# Reading a nanobody's interface with a Halogranum EthD domain protein

The starting design is a nanobody modelled against an EthD domain-containing protein from Halogranum. The structures and binding effects described here are all computed predictions, not experimental results.

Target: MIKLVITLTRKEGTSFEEFKEYYLDEHVPIAEDITNLRKYTVAFALSPDRAEYDAVAELYFDSPGDLREGMESEAANAALEDIPNFAEPDAGFNMATEELVQVDRT

Starting nanobody: EVQLVESGGGLVQTGGSLRLSCTASGSLLLFQYLGWYRQVPGTQYELVAGISSSGRTTYEDSVKGRFTISRDNAKNTLYLQMNSLKPEDTGMYYCAGRALYLEGLSWGQGTQVTVSS

Predicted complex (target, then binder):
Amino acid sequence: MIKLVITLTRKEGTSFEEFKEYYLDEHVPIAEDITNLRKYTVAFALSPDRAEYDAVAELYFDSPGDLREGMESEAANAALEDIPNFAEPDAGFNMATEELVQVDRT
Amino acid sequence: EVQLVESGGGLVQTGGSLRLSCTASGSLLLFQYLGWYRQVPGTQYELVAGISSSGRTTYEDSVKGRFTISRDNAKNTLYLQMNSLKPEDTGMYYCAGRALYLEGLSWGQGTQVTVSS
């Protein structure tokens, strides 16, 4: 599958708990409607005071074309407009990747 | 796919001003960094000015203090205000940026700027 990986850092002046609460309660409901999205996970740092980033979002698509169409959708635009409400812009990285599962014992 | 279209180029005398516009067919928010590039035919593209999603700007030394880059996300438009133009500013000007879903730059078609002496 194709996966867009996005790192996030909390907005200056907010706590990790405020960041996590907004992300799950306000941002995720916007982002989950992104066109062609097959799987969506948000992973939070276990030790945010020691971690380089507060969270990693992973958005899954069937193809690079589906990713492109998804990120150009109205829902993706709304999600991008919401980012500054809880996260620092320009912090970290994003990367489009091909995920090849090596082990799955779930 | 998002398209970028430049306008506002033209012929201007030395010391004059122009304002270039770059309108996206979709959201400028897809681009974490946007820039204006210029080229004299047969040469490499030169970054003139860049702007991040947070509004941080960079400028080529030869244009610093004369050119100003800005963005209007509500209009999906990137601007380049060009003041105190010189003949060496003559060239084709392109807006470009890297979209989240692409590994390369997305480029506009270009707009010609000609500065006469």

Numbering runs sequentially along each chain, without an antibody scheme. In the binder's CDR1 loop, Ser27, Leu29 and Leu30 lie against a helical patch of the target, from Met71 to Glu81. In CDR2, Ser52, Ser53 and Ser54 hydrogen-bond to the target's loop residue Asp90. In CDR3, Leu100 meets the target's strand residue Asn94, and Tyr101 rests on a helix. Framework residues Glu1 and Val2 make backbone hydrogen bonds to the target's Glu72.

Each candidate is built from the running best, initially this design, and compared with it. Swaps are always in the binder, and the residues they contact are the target's.

## CDR1 and the helical patch

What follows from swapping serine 27 to alanine, leucine 29 to phenylalanine and leucine 30 to isoleucine? Ser27 hydrogen-bonds to Asn77, Leu29 lies against Leu80 and Glu81, and Leu30 touches Met71 and Leu80. The predicted effect is negative, with no reliable placement. The lost hydroxyl or the reshaped hydrophobic pair could be responsible.

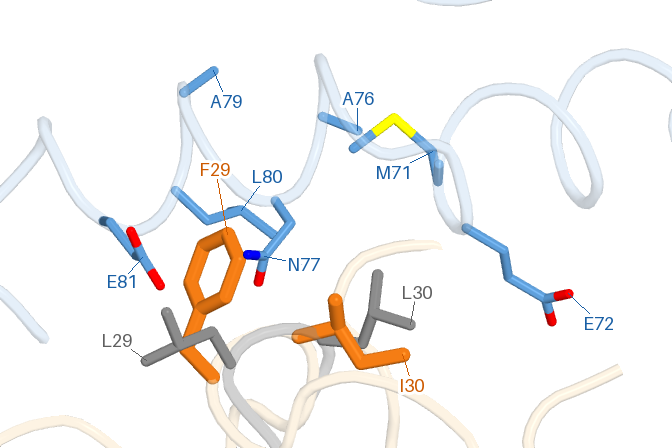
Phe29 and Ile30 overlaid on the earlier pose near Met71, Leu80 and Glu81, with old side chains gray, new ones orange and target residues blue. The close-ups each come from a single predicted structure, whose polar contacts are dashed; the description keeps to bonds found in a majority of the models.

What about serine 27 to aspartate with leucine 30 to isoleucine, at the same Asn77, Met71 and Leu80 contacts? This pair is expected to hurt, and its position is uncertain. Aspartate may be unwelcome near acidic Glu81, or isoleucine may fit less well.

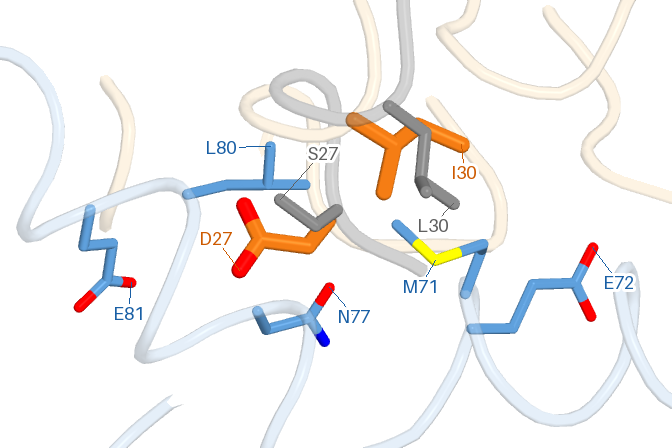
Asp27 and Ile30 with Met71, Asn77 and Leu80.

## The Asp90 loop and the Asn94 strand

How do leucine 29 to methionine, serine 54 to isoleucine and tyrosine 101 to arginine fare together? Leu29 touches Leu80 and Glu81, while Ser54 touches Pro89 and bonds to Asp90. Tyr101 covers Leu67, Arg68 and Glu72, hydrogen-bonding to the last. The candidate is predicted to bind more weakly and has no settled pose. With every loop altered, the cause is unclear.

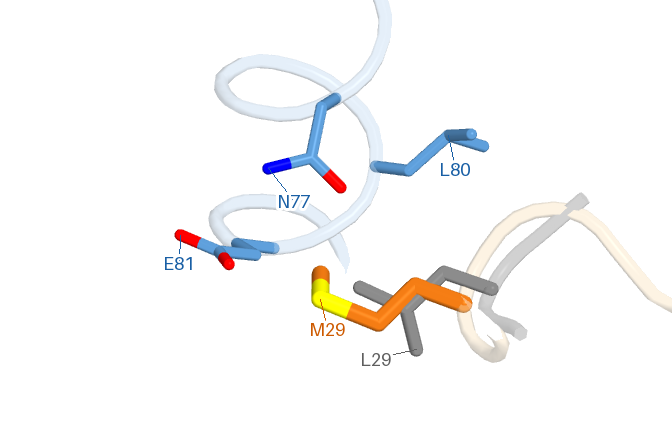
Met29 overlaid on the earlier pose near Asn77, Leu80 and Glu81.

Ser54 bonds to Asp90 through both backbone and side chain, so what does serine 54 to leucine do alone? It is expected to hurt. No dependable pose emerges, probably because leucine replaces a small hydrogen-bond donor with nonpolar bulk beside a carboxylate.

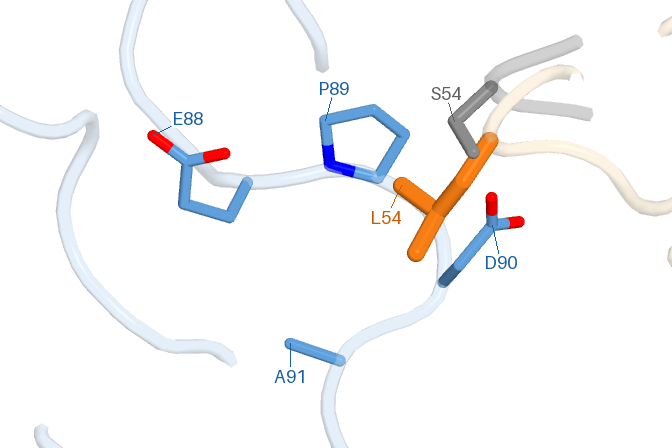
Leu54 overlaid on the earlier pose near Pro89 and Asp90.

Leu100 lies against Asn94; how does leucine 100 to glutamine change things? The predicted effect is negative, and the binder's placement becomes doubtful. Although asparagine is polar, this spot seems to prefer a hydrocarbon side chain.

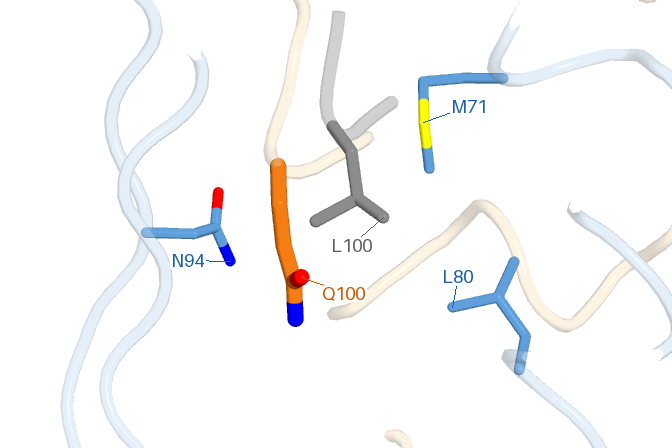
Gln100 overlaid on the earlier pose near Met71, Leu80 and Asn94.

What comes of serine 52 to tyrosine with arginine 56 to phenylalanine? Ser52 hydrogen-bonds to Asp90, which Arg56 only grazes. Weaker binding is predicted, without a clear arrangement. The rings may crowd Asp90 while removing a short donor and a nearby positive charge.

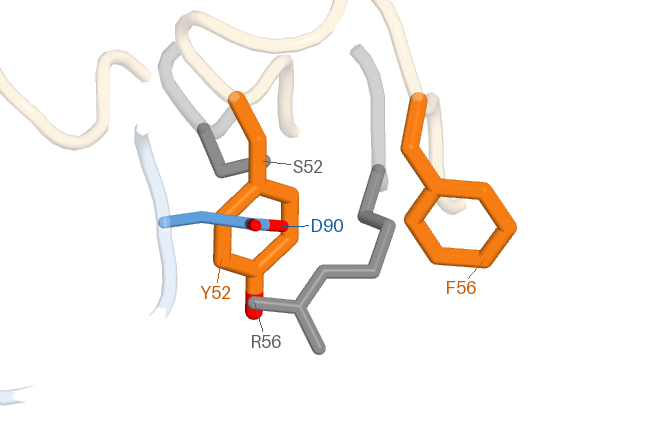
Tyr52 and Phe56 with Asp90.

Back at the Asn94 contact, what does leucine 100 to isoleucine do? This candidate is predicted to bind more tightly and becomes the running best. Ile100 keeps Asn94 and adds Met71. Isoleucine is equally nonpolar but branches closer to the backbone, which probably suits the space better.

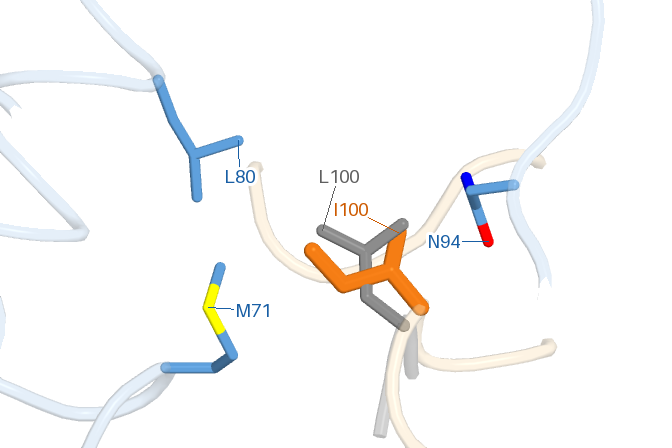
Ile100 with Met71, Leu80 and Asn94.

## CDR3 and the residues around Pro89

What results from glutamine 32 to threonine, arginine 56 to tyrosine and tyrosine 101 to proline? Gln32 touches Asn94, Arg56 skims Asp90, and Tyr101 now spans Leu67, Arg68, Met71 and Glu72. The predicted effect is strongly negative, with no trustworthy pose. Proline removes a broad ring and constrains the backbone, though the other swaps may contribute.

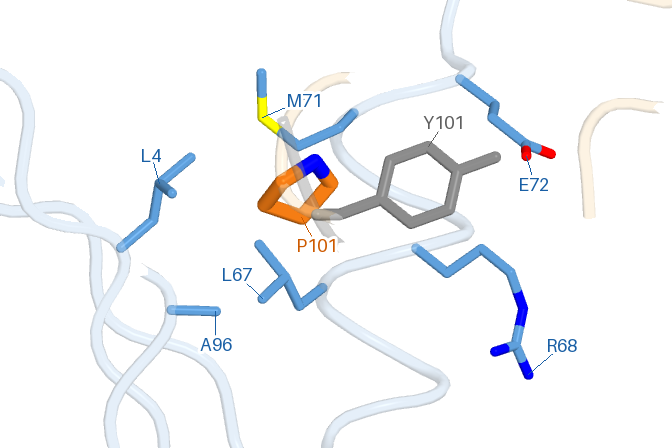
Pro101 overlaid on the earlier pose near Leu67, Arg68, Met71 and Glu72.

How does serine 53 to lysine fare with glutamate 103 to aspartate? Ser53 hydrogen-bonds to Asp90 and the backbone of Pro89, while Glu103 just brushes Ala96. The pair is expected to help, and both swaps join the running best. Lys53 packs against Pro89 and retains only the backbone bond to Asp90. Asp103 stays marginal, and Ile100 gains Ile6. The new packing may explain the gain, but neither swap is isolated.

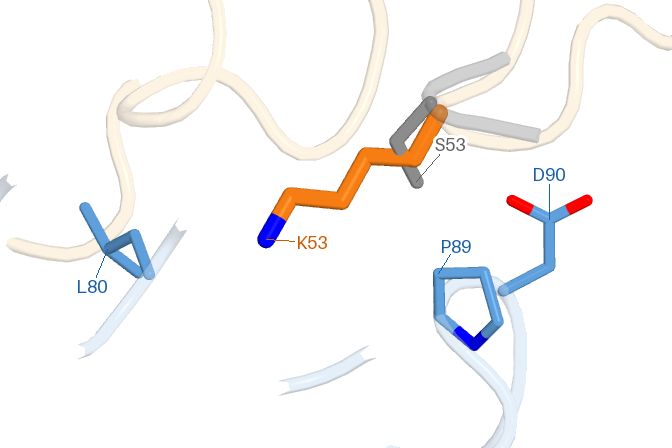
Lys53 with Leu80, Pro89 and Asp90.

What if tyrosine 101 to arginine is the only swap, at the contact with Leu67, Arg68 and Glu72? It is expected to hurt badly, leaving the pose unresolved. Arginine could in principle pair with Glu72, but it lacks the aromatic ring and may be repelled by Arg68.

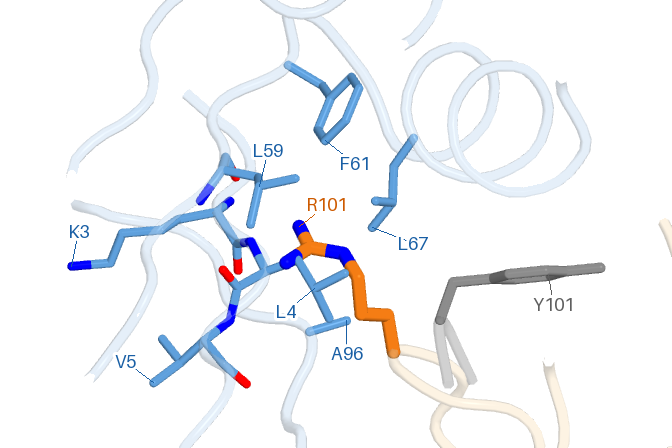
Arg101 overlaid on the earlier pose near Leu4, Leu67 and Ala96.

What happens with lysine 53 to serine and aspartate 103 to methionine? Lys53 rests on Pro89 and bonds to Asp90 through its backbone; Asp103 hardly reaches Ala96. Much weaker binding is predicted. Ser53 regains a side-chain bond to Asp90 but gives up Pro89, Met103 remains peripheral, and Ile100 loses Ile6. Lost packing may contribute, though these small shifts do not explain so large a drop.

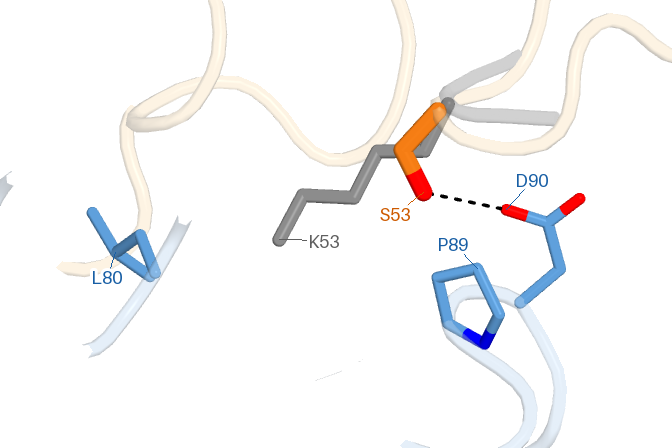
Ser53 with Leu80, Pro89 and Asp90.

And if lysine 53 to serine comes with phenylalanine 31 to tyrosine, a position with no stable target contact? The predicted effect is negative. Tyr31 makes no lasting contact either. Ser53 bonds to Asp90 but loses its backbone bond and Pro89 packing. Ser54 gains packing against Asp90, while Ile100 loses Ile6 and Met71. Reduced nonpolar contact is a plausible cause.

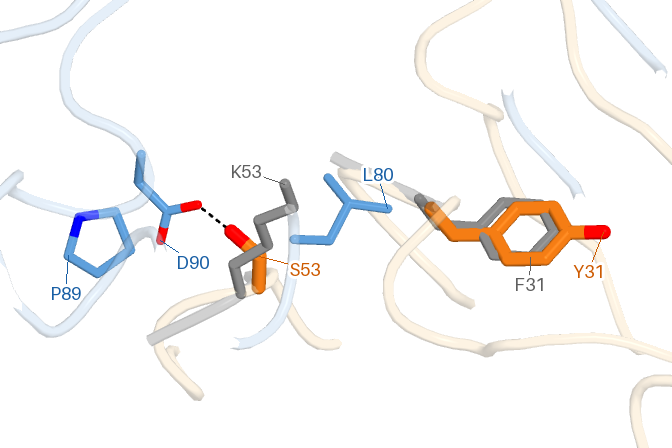
Ser53 and Tyr31 with Leu80, Pro89 and Asp90.

What do serine 52 to histidine, isoleucine 100 to tyrosine and aspartate 103 to tryptophan do together? Ser52 bonds to Asp90, Ile100 nestles among Leu4, Ile6, Met71 and Asn94, and Asp103 grazes Ala96. They are expected to hurt greatly, and the complex has no convincing geometry. Each adds a ring, so crowding is possible.

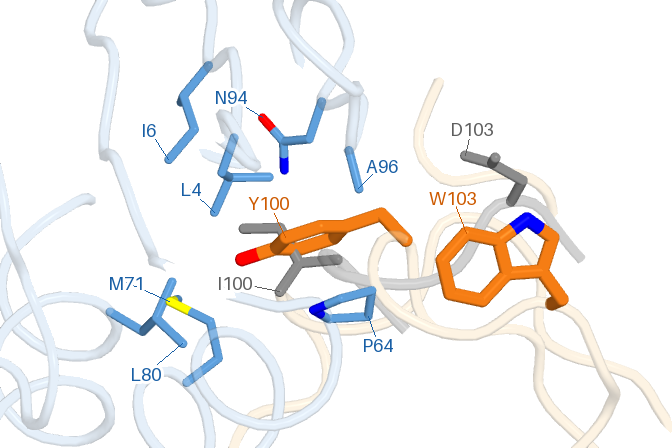
Tyr100 and Trp103 with Leu4, Ile6, Met71, Asn94 and Ala96.

How about serine 27 to aspartate, isoleucine 100 to tyrosine and tyrosine 101 to glutamate? These positions contact Asn77, the pocket beside Asn94 and the helix bearing Glu72, respectively. The candidate is predicted to bind far more weakly, with its docking uncertain. Added negative charge near the target's glutamates and extra bulk at 100 are both suspects.

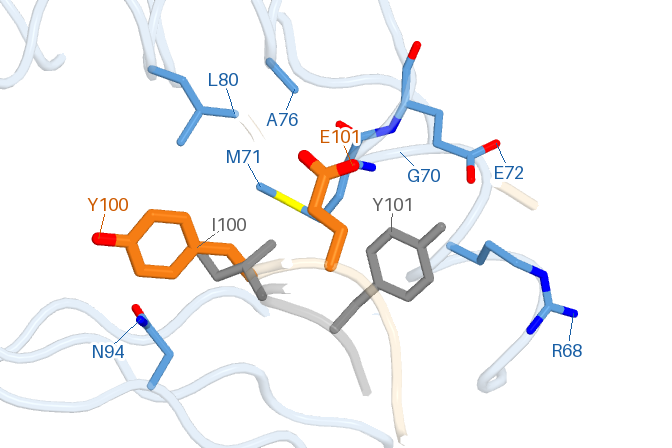
Tyr100 and Glu101 overlaid on the earlier pose near Arg68, Met71, Glu72 and Asn94.

What is the effect of tyrosine 33 to glycine with lysine 53 to alanine? Tyr33 has no persistent target contact, while Lys53 meets Pro89 and Asp90. The predicted effect is neutral, and the running best stays. Gly33 remains out of contact, and Ala53 preserves the Pro89 packing and backbone bond to Asp90. Those contacts may therefore matter more than lysine's charge or length.

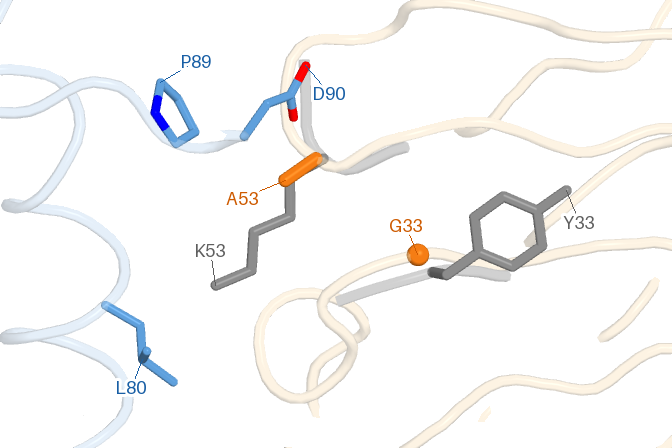
Ala53 and Gly33 with Leu80, Pro89 and Asp90.

## The helical face and the interface rim

What do serine 27 to glutamate and isoleucine 100 to histidine bring? Ser27 bonds to Asn77, and Ile100 fills the largely nonpolar pocket by Met71. The predicted effect is sharply negative, and the binder cannot be placed reliably. A polar ring may suit that pocket poorly, and glutamate may be too long or acidic for 27.

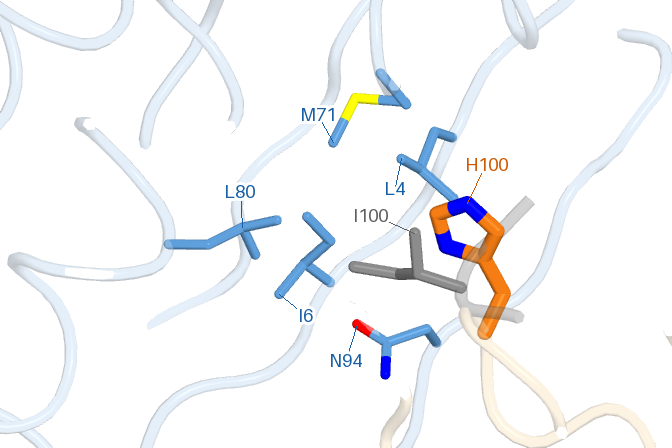
His100 overlaid on the earlier pose near Leu4, Ile6, Met71 and Asn94.

What follows serine 27 to glycine, leucine 30 to phenylalanine and arginine 56 to tyrosine? The old residues bond to Asn77, touch Met71 and skim Asp90, respectively. This set is expected to hurt considerably and yields no firm pose. Glycine has no hydroxyl for Asn77, and either ring might fit poorly.

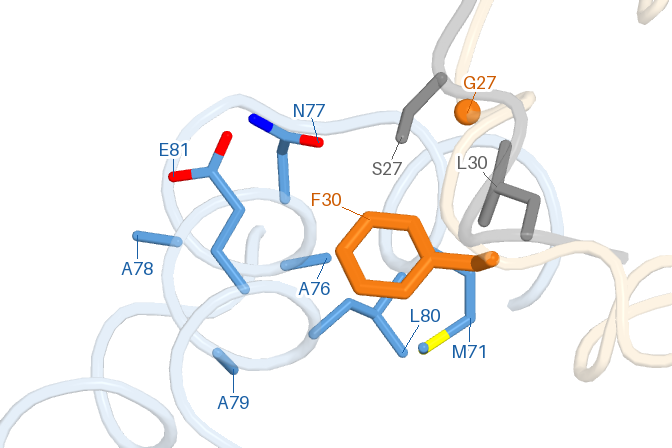
Gly27 and Phe30 overlaid on the earlier pose near Met71, Asn77 and Leu80.

What does tyrosine 101 to alanine do alone, where the ring meets Leu67, Arg68 and Glu72? Far weaker binding is predicted, with no definite placement. Alanine adds no charge, so together with the arginine result this points to the loss of tyrosine's ring and hydroxyl.

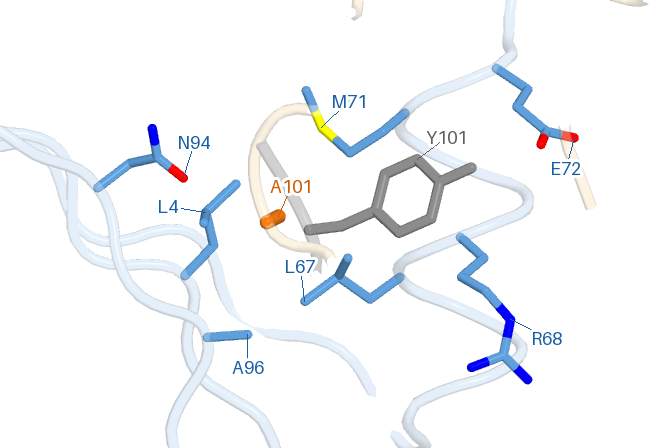
Ala101 with Leu67, Arg68, Met71 and Glu72.

How do arginine 56 to lysine, arginine 98 to lysine and alanine 99 to leucine fare? Arg56 grazes Asp90, Arg98 brushes Asn94, and Ala99 has no regular target contact. Tighter binding is predicted, and all three swaps enter the running best. Lys56 remains marginal, and neither Lys98 nor Leu99 holds a target contact. Leu30 gains Glu72, while Ile100 loses Ile6. The contacts do not explain the gain, which might reflect a change in loop shape.

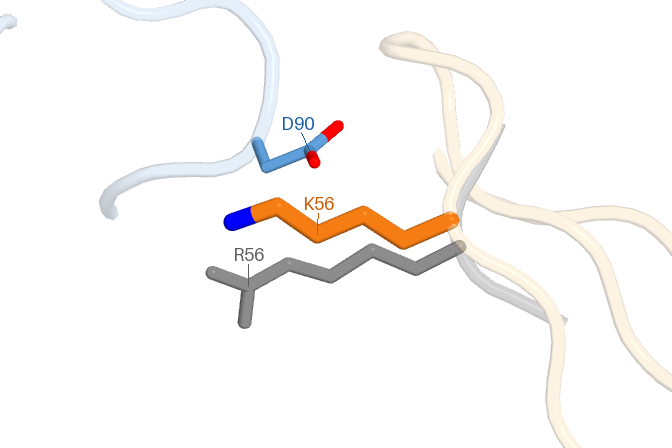
Lys56 with Asp90.

## What this target wants from a binder

That last candidate is the overall best, carrying Lys53, Lys56, Lys98, Leu99, Ile100 and Asp103. It has a confidently modelled interface and is predicted to bind far more tightly than the start.

Final nanobody: EVQLVESGGGLVQTGGSLRLSCTASGSLLLFQYLGWYRQVPGTQYELVAGISKSGKTTYEDSVKGRFTISRDNAKNTLYLQMNSLKPEDTGMYYCAGKLIYLDGLSWGQGTQVTVSS

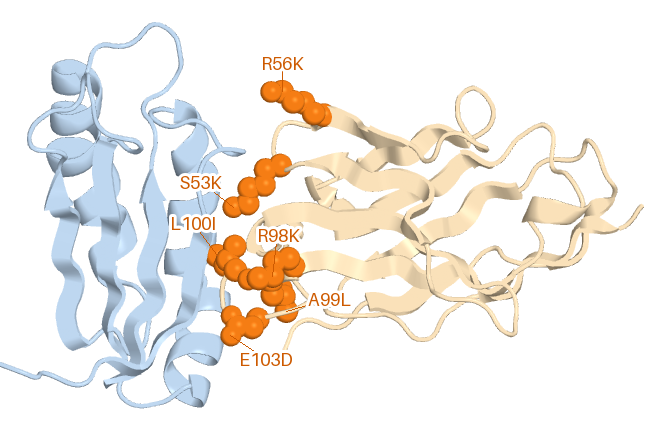
The final complex, with the target pale blue, the binder pale orange and side chains that differ from the start as orange spheres.

In CDR3, the predictions favor tyrosine at 101, covering the target's Leu67, Arg68 and Met71 and hydrogen-bonding to Glu72. They also favor compact, nonpolar isoleucine at 100, which ends up against Leu80 and Asn94.

In CDR2, they favor small hydroxyl side chains at 52 and 54 for Asp90. Position 53 appears to need packing against Pro89 and a backbone bond to Asp90, which lysine and alanine both supply.

In CDR1, they favor keeping Ser27 for Asn77, and Leu29 and Leu30 for the helical surface around Leu80, although these positions were only changed in combinations. Framework Val2 retains its contact with Glu72.

The predictions argue against replacing Tyr101, putting polar or aromatic residues at 100, adding bulk at 52 or 54, and placing acids at 27. Of these warnings, those about Tyr101, glutamine at 100 and leucine at 54 are firmest, because they rest on single swaps.